A binder at this site on a bacterial thioredoxin-dependent peroxiredoxin had to cover a surface where lysines and arginines lie among exposed backbone groups and nonpolar side chains. The problem was to pack against it without burying charged or polar groups unpartnered. All structures and binding effects described here came from computation, not experiment.

Target sequence: MLNENQKCPDIQLDNQNGECVSFSDYLGKKIVLYIYPKDDTPGCTIEAQEFSALLEKFQEKNTHIFGLSKDSTKKHESFCKKYNLSVDLLSDPEGELIDALGAWQEKNMYGRKYMGIVRTTYLLNEEGKVEKIWEKVKAKGHAQEILDYIS

Starting binder, a 64-residue minibinder: GIEEEIEKIKQEIYDNMDDIQELIENLIEELKKAEGEGKEEIIEQIIRLIKILIILDKILDILD

This is the structural model for those sequences.
């Protein structure tokens, strides 16, 4: 994990529309970056739907939302179309940013150990520095939890 | 109340299904690279995980 007040790495990634996103383009705004395991899975779908439903309220708080996973831009595009999602989804197929943010960890499924994405959310302040981290997040209710924190 | 407890169970199932599907996809990628007897063990793991997903989906139907 990064530390509080640490500058988030400015690793450029493509979103669901194939657009290159740089975090430096969002200076002056807060960023919620929620990191999730896999598109089109039950919990990740709930999380994306809840962030999409609250998007206007986040915008009222000068806050932009990015989802982040290893899924391709094509999978992100299909995911957004299937569930009519309005949230921005970033593709990190090599896991460079996900790993730099400490979300690529050893997981345990009933004694079976494997590497995977631990659901993690970063709040970046208007200078692109870490304000708060939520670790080992449960999907349902999380978007409202973040909104309550910044409100 | 009992509805709140059922919802907690559902959310644990959803989170587990996310993790299982992530693991299955990783194992499929390993399978594409594997040769020989290593393939059989990976296939068995994938099949067991699919069976778990089927059971979890049936439990979700019961809880609705």
């Amino acid at each position: 994990m990064l530390n509080e007040n640490q500058k988030c790495p400015d690793i450029q990634l493509d979103n669901q529309n194939g657009e290159c996103v740089s975090f430096s383009d969002y200076l002056g705004k807060k960023i919620v970056l929620y990191i999730y395991p896999k598109d089109d899975t039950p919990g990740c779908t709930i999380e994306a739907q809840e962030f999409s439903a609250l998007l206007e309220k986040f915008q009222e708080k000068n806050t932009h939302i990015f989802g982040l996973s290893k899924d391709s831009t094509k999978k992100h595009e299909s995911f957004c179309k299937k569930y009519n999602l309005s949230v921005d989804l970033l593709s990190d197929p090599e896991g460079e940013l996900i790993d730099a943010l400490g979300a690529w960890q050893e997981k345990n499924m009933y004694g079976r150990k494997y590497m995977g994405i631990v659901r993690t959310t970063y709040l970046l302040n208007e200078e692109g520095k870490v304000e708060k981290i939520w670790e080992k997040v449960k999907a349902k209710g999380h978007a409202q939890e973040i909104l309550d924190y910044i409100s | 109340g009992i509805e709140e407890e059922i919802e907690k169970i559902k959310q644990e199932i959803y989170d587990n299904m996310d993790d299982i599907q992530e693991l299955i996809e990783n194992l499929i990628e390993e399978l594409k690279k594997a040769e020989g007897e290593g393939k059989e063990e990976i296939i068995e793991q994938i099949i067991r995980l699919i069976k778990i997903l089927i059971i979890l989906d049936k439990i979700l139907d019961i809880l609705d």

Each step mutated the template, meaning the best design so far, and was compared with it.

## Step 1: N16S and Q45E

Binder Asn16, on helix 1, grazed target Met109 and Tyr110, while Gln45, on helix 2, grazed target Arg112. The mutations were predicted to be neutral, and the template stayed. Glu45 formed a salt bridge with Arg112, and Ser16 only brushed Tyr110. The new ion pair may have been too exposed to add much.

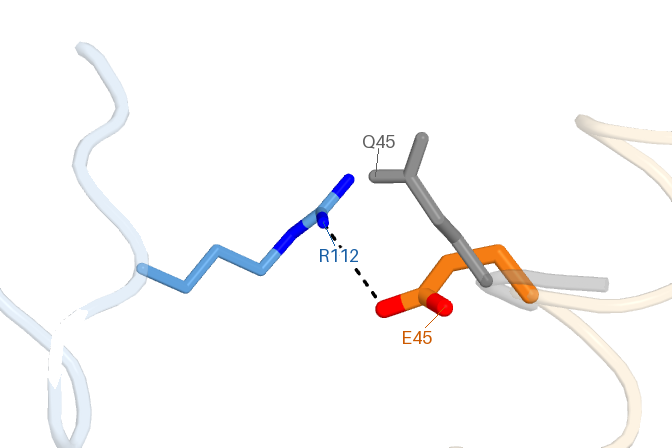
Q45E beside target Arg112, with the old side chain gray, the new one orange and target residues blue. The close-ups each come from a single predicted structure, whose polar contacts are dashed; the discussion ignores those that don't recur across predictions.

## Step 2: Y14R and D15N

On helix 1, Tyr14 rested against target Pro42 and Ile46, and Asp15 formed salt bridges with target Arg119 and Lys138. The variant ranked better and became the template. Arg14 preserved the packing, probably through its aliphatic stem, although its charge lay near target Lys140. Asn15 kept only a faint contact with Arg119. These contacts did not explain the gain.

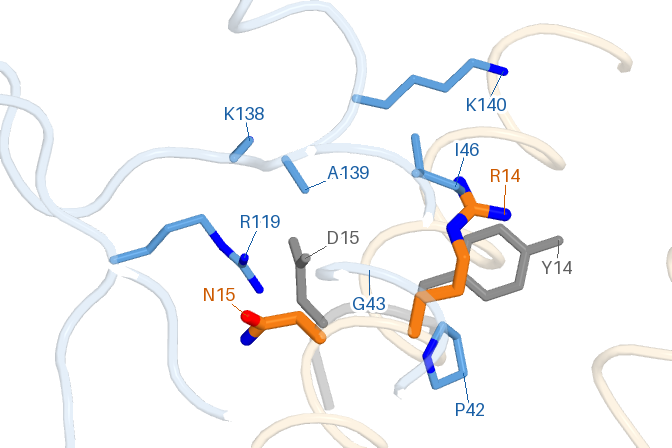
Y14R and D15N near target Pro42, Ile46, Arg119 and Lys138.

## Step 3: E7R and R14K

Binder Glu7 packed against target Lys140 and paired with its charge, while Arg14 covered target Pro42 and Ile46. The variant was far inferior by the score. Lys14 retained that packing, but Arg7 found no stable partner, and binder Gln11 lost its hydrogen bond to the Lys140 backbone. Reversing a charge beside a lysine was a plausible cause, though R14K could have contributed.

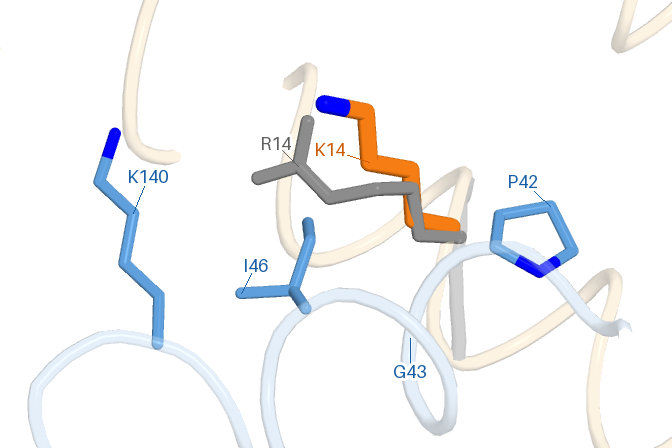
R14K with target Pro42, Gly43, Ile46 and Lys140.

## Step 4: D18N and E22V

Asp18, on helix 1, hydrogen-bonded to target Thr41 and the backbone of Gly43 and Cys44, and formed a salt bridge with Arg119. One turn along, binder Glu22 paired with target Lys107, bonded to the Ile117 backbone and packed against Pro37 and Gly116. Replacing both was predicted to be strongly deleterious. The binder could no longer be placed reliably, perhaps because two carboxylates serving both backbone donors and basic side chains had gone at once.

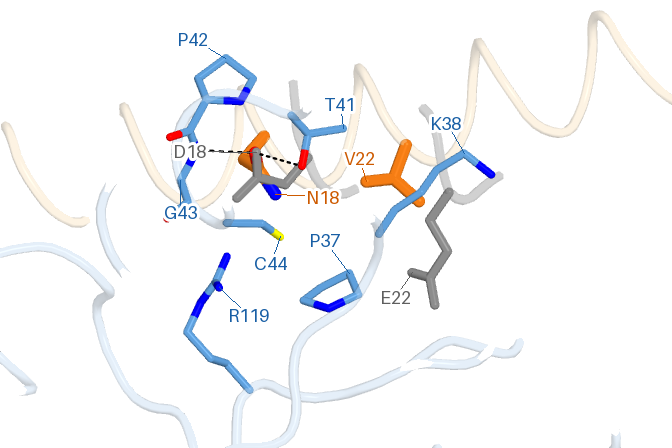
D18N and E22V near target Pro37, Thr41, Gly43, Cys44 and Arg119.

## Step 5: N16V and E22N

Binder Asn16 now hydrogen-bonded to target Tyr110, and Glu22 held target Lys107 and Ile117. This pair ranked much worse, with no dependable binding mode. Valine cannot make a side-chain hydrogen bond, and asparagine lacks the reach and charge of glutamate, so either mutation might have been responsible.

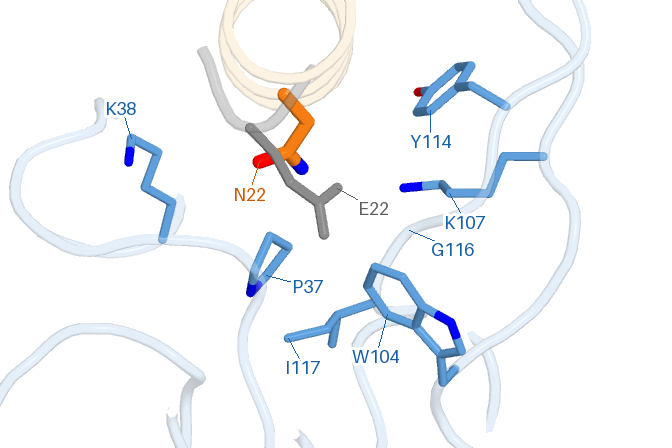
E22N among target Trp104, Lys107, Gly116 and Ile117.

## Step 6: D18E and R48W

Binder Asp18 sat against target Thr41, Gly43 and Cys44, whereas Arg48, on helix 2, had no lasting target contact. The mutations were expected to hurt badly, and the modelled placement became uncertain. Glutamate kept the charge, but its extra methylene may have pushed the carboxylate out of register with the target backbone. The tryptophan's effect could not be separated.

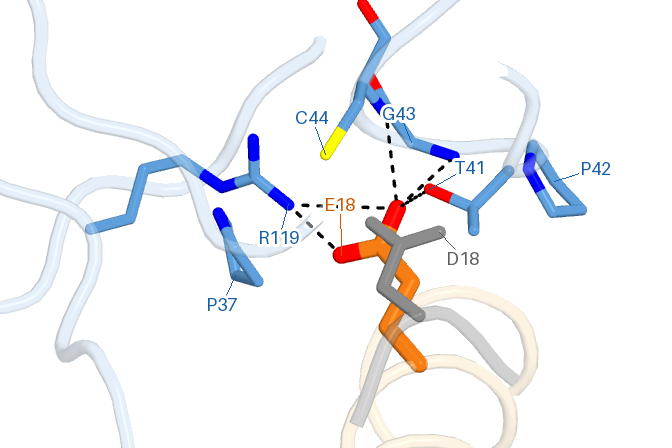
D18E beside target Thr41, Gly43, Cys44 and Arg119.

## Step 7: E12F and N16Y

On helix 1, Glu12 had no steady partner in the template, and Asn16 bonded to target Tyr110. By the score, the variant was greatly inferior. No trustworthy complex emerged to show why. Two aromatic rings one turn apart may have crowded this edge of the interface.

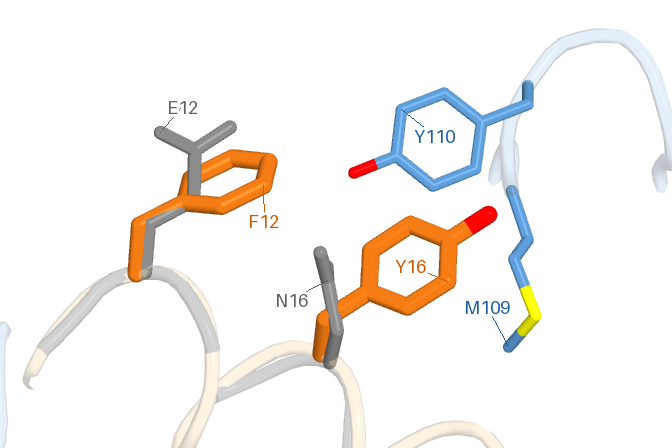
N16Y and E12F laid onto the earlier design's pose, with target Met109 and Tyr110.

## Step 8: L23W and L49V

Leu23, on helix 1, lay against target Met109 and Tyr114, and Leu49, on helix 2, just reached Met109. The variant ranked about level and was not kept. Trp23 extended the packing to target Arg112, but Val49 fell out of contact, and binder Glu7 and Gln11 loosened their hold on target Lys140. Gains and losses may have cancelled.

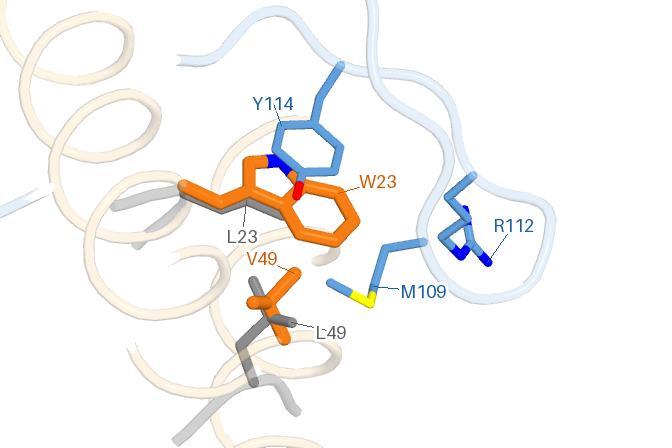
L23W and L49V with target Met109, Arg112 and Tyr114.

## Step 9: E7S and D18E

Binder Glu7 paired with target Lys140, and Asp18 bridged the Gly43 and Cys44 backbone and Arg119 on the target. The predicted effect was severely deleterious, and no reliable pose remained. D18E had now failed with two different partners, which suggested that length mattered there. However, both replacements of Glu7 had also appeared in poor variants.

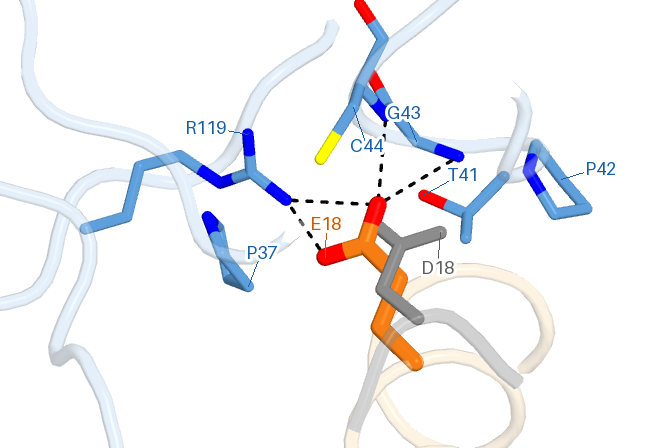
D18E near target Pro37, Thr41, Gly43, Cys44 and Arg119.

## Step 10: E12D and N16E

Binder Glu12 lacked a stable contact, while Asn16 hydrogen-bonded to target Tyr110. The pair was predicted to be beneficial and entered the template. Asp12 formed a salt bridge with target Lys138, Glu16 kept the Tyr110 bond, and binder Asn26 regained a bond to the target's Met115 backbone. Acidic groups plausibly suited this basic surface, though neither mutation was tested alone.

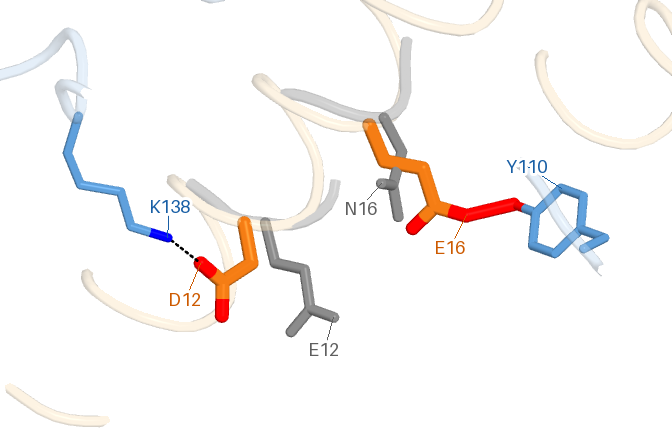
N16E and E12D with target Tyr110 and Lys138.

## Step 11: Q21Y and L23Y

On helix 1, Gln21 touched target Thr41, and Leu23 packed against target Met109, Arg112 and Tyr114. The variant was superior by the score, so both tyrosines were carried forward. Tyr21 covered Pro42 as well as Thr41, while Tyr23 kept Met109 and Tyr114. On helix 2, Gln45 settled against target Arg112 and Leu49 against Met109. Aromatic rings pack well on proline and methionine, which may explain the pair's advantage.

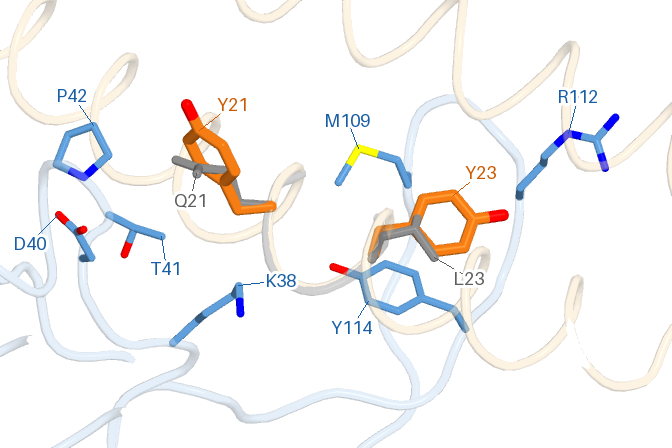
L23Y and Q21Y with target Thr41, Pro42, Met109, Arg112 and Tyr114.

## Step 12: D18N and E22S

Binder Asp18 still engaged target Thr41, Gly43, Cys44 and Arg119, and Glu22 still held target Lys107 and Ile117. The variant ranked far worse and could not be positioned with confidence. As in step 4, both charges were gone. A small polar residue at position 22 apparently compensated no better than valine had.

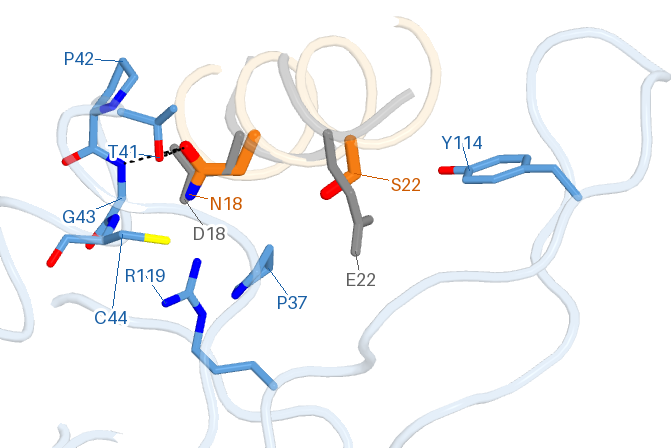
D18N and E22S near target Pro37, Thr41, Gly43, Cys44 and Arg119.

## Step 13: Q11N and R48F

Binder Gln11 packed against target Lys138 and Lys140 and bonded to the Lys140 backbone, while Arg48 made no persistent contact. The mutations were expected neither to help nor to hurt, and were dropped. Asn11 kept the Lys140 contacts, and Phe48 reached target Tyr110. Binder Asn15 took over the Lys138 packing and bonded to target Arg119 and the Ala139 backbone, perhaps making up for the shorter amide.

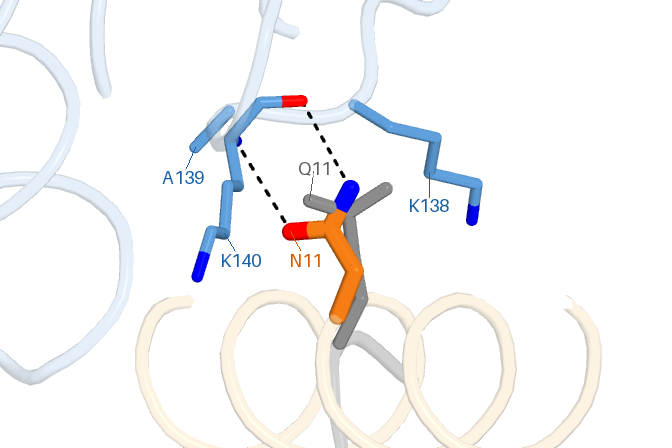
Q11N beside target Lys138, Ala139 and Lys140.

## Step 14: Q11N and D61K

Binder Gln11 again started against target Lys138 and Lys140, and Asp61, on helix 2, had no steady contact. The predicted effect was neutral, leaving the template unchanged. Asn11 and Asn15 behaved as in step 13, although Glu7 lost its packing on Lys140. Lys61 stayed clear of the target. Either amide seemed able to supply the backbone bond from position 11.

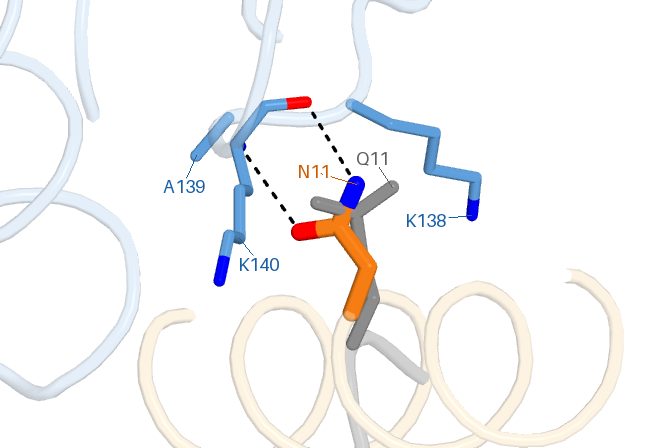
Q11N with target residues Lys138 to Lys140.

## Step 15: I20W and E25Y

On helix 1, Ile20 packed against target Met109, and Glu25 formed a salt bridge with target Lys38 while lying near the like charge of Asp71. The mutations were expected to hurt considerably. Tyr25 touched Lys38 without an ion pair. Trp20 reached Met109 and Tyr110, but binder Tyr23 lost Met109 and Gln45 lost Arg112. Crowding by the indole, the missing salt bridge or both could account for the drop.

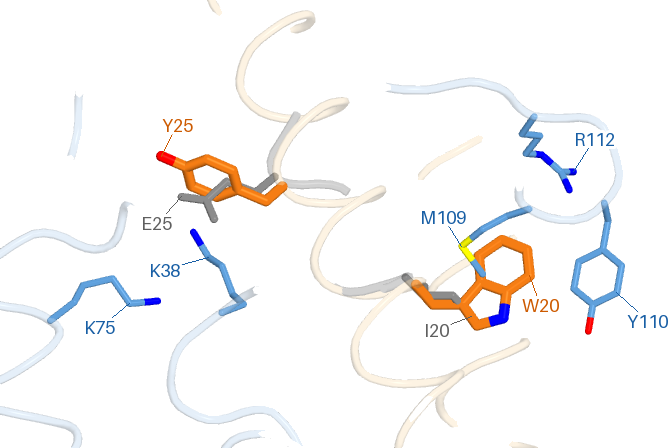
I20W and E25Y with target Lys38, Lys75, Met109, Tyr110 and Arg112.

## Step 16: E22Y and L49V

Binder Glu22 held target Lys107 and the Ile117 backbone, and Leu49 packed against target Met109 and Tyr110. The variant ranked about the same and was not adopted. Tyr22 gave up both polar links but packed against target Trp104 and Gly116, while Val49 only skimmed Met109. Aromatic packing may have substituted for the glutamate's bonds in a way that valine, asparagine and serine could not.

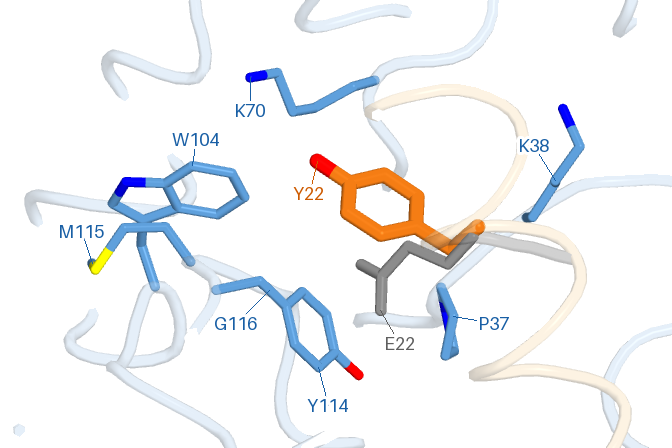
E22Y among target Pro37, Trp104, Tyr114 and Gly116.

## The resulting design

The best design came from step 11 and carried E12D, Y14R, D15N, N16E, Q21Y and L23Y. It ranked far better than the start, with a confidently predicted interface, although Asp12 and Asn15 held no steady contacts in it.

Final sequence: GIEEEIEKIKQDIRNEMDDIYEYIENLIEELKKAEGEGKEEIIEQIIRLIKILIILDKILDILD

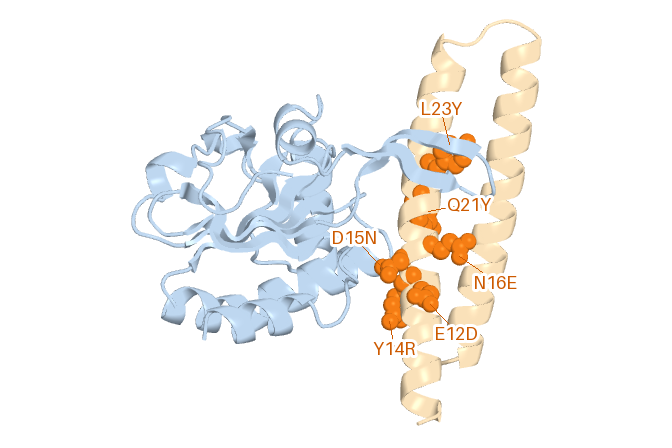
The final complex, with the target pale blue, the binder pale orange and side chains that differ from the start as orange spheres.

## What the predictions favored

Helix 1 carried most of the interface. At its center, the predictions favored Asp18, a short carboxylate meeting target Thr41, the Gly43 and Cys44 backbone, and Arg119. Every variant with asparagine or glutamate there ranked far worse, though each carried a second mutation. Position 22 suited glutamate, reaching target Lys107 and Ile117, and tolerated tyrosine against Trp104.

Around this core, the favored binder placed Glu7 by target Lys140, Glu25 by Lys38, an amide at position 11 by the Lys140 backbone, and a polar residue such as Glu16 by Tyr110. Arg14, Met17 and Tyr21 covered target Pro42, while Ile20, Tyr23 and Leu49 packed around Met109.

The predictions argued against short side chains at position 22, losing the acid at position 7, and pairing aromatic rings at positions 12 and 16 or at 20 and 25. New contacts from helix 2, whether a salt bridge or a ring, came with no predicted gain.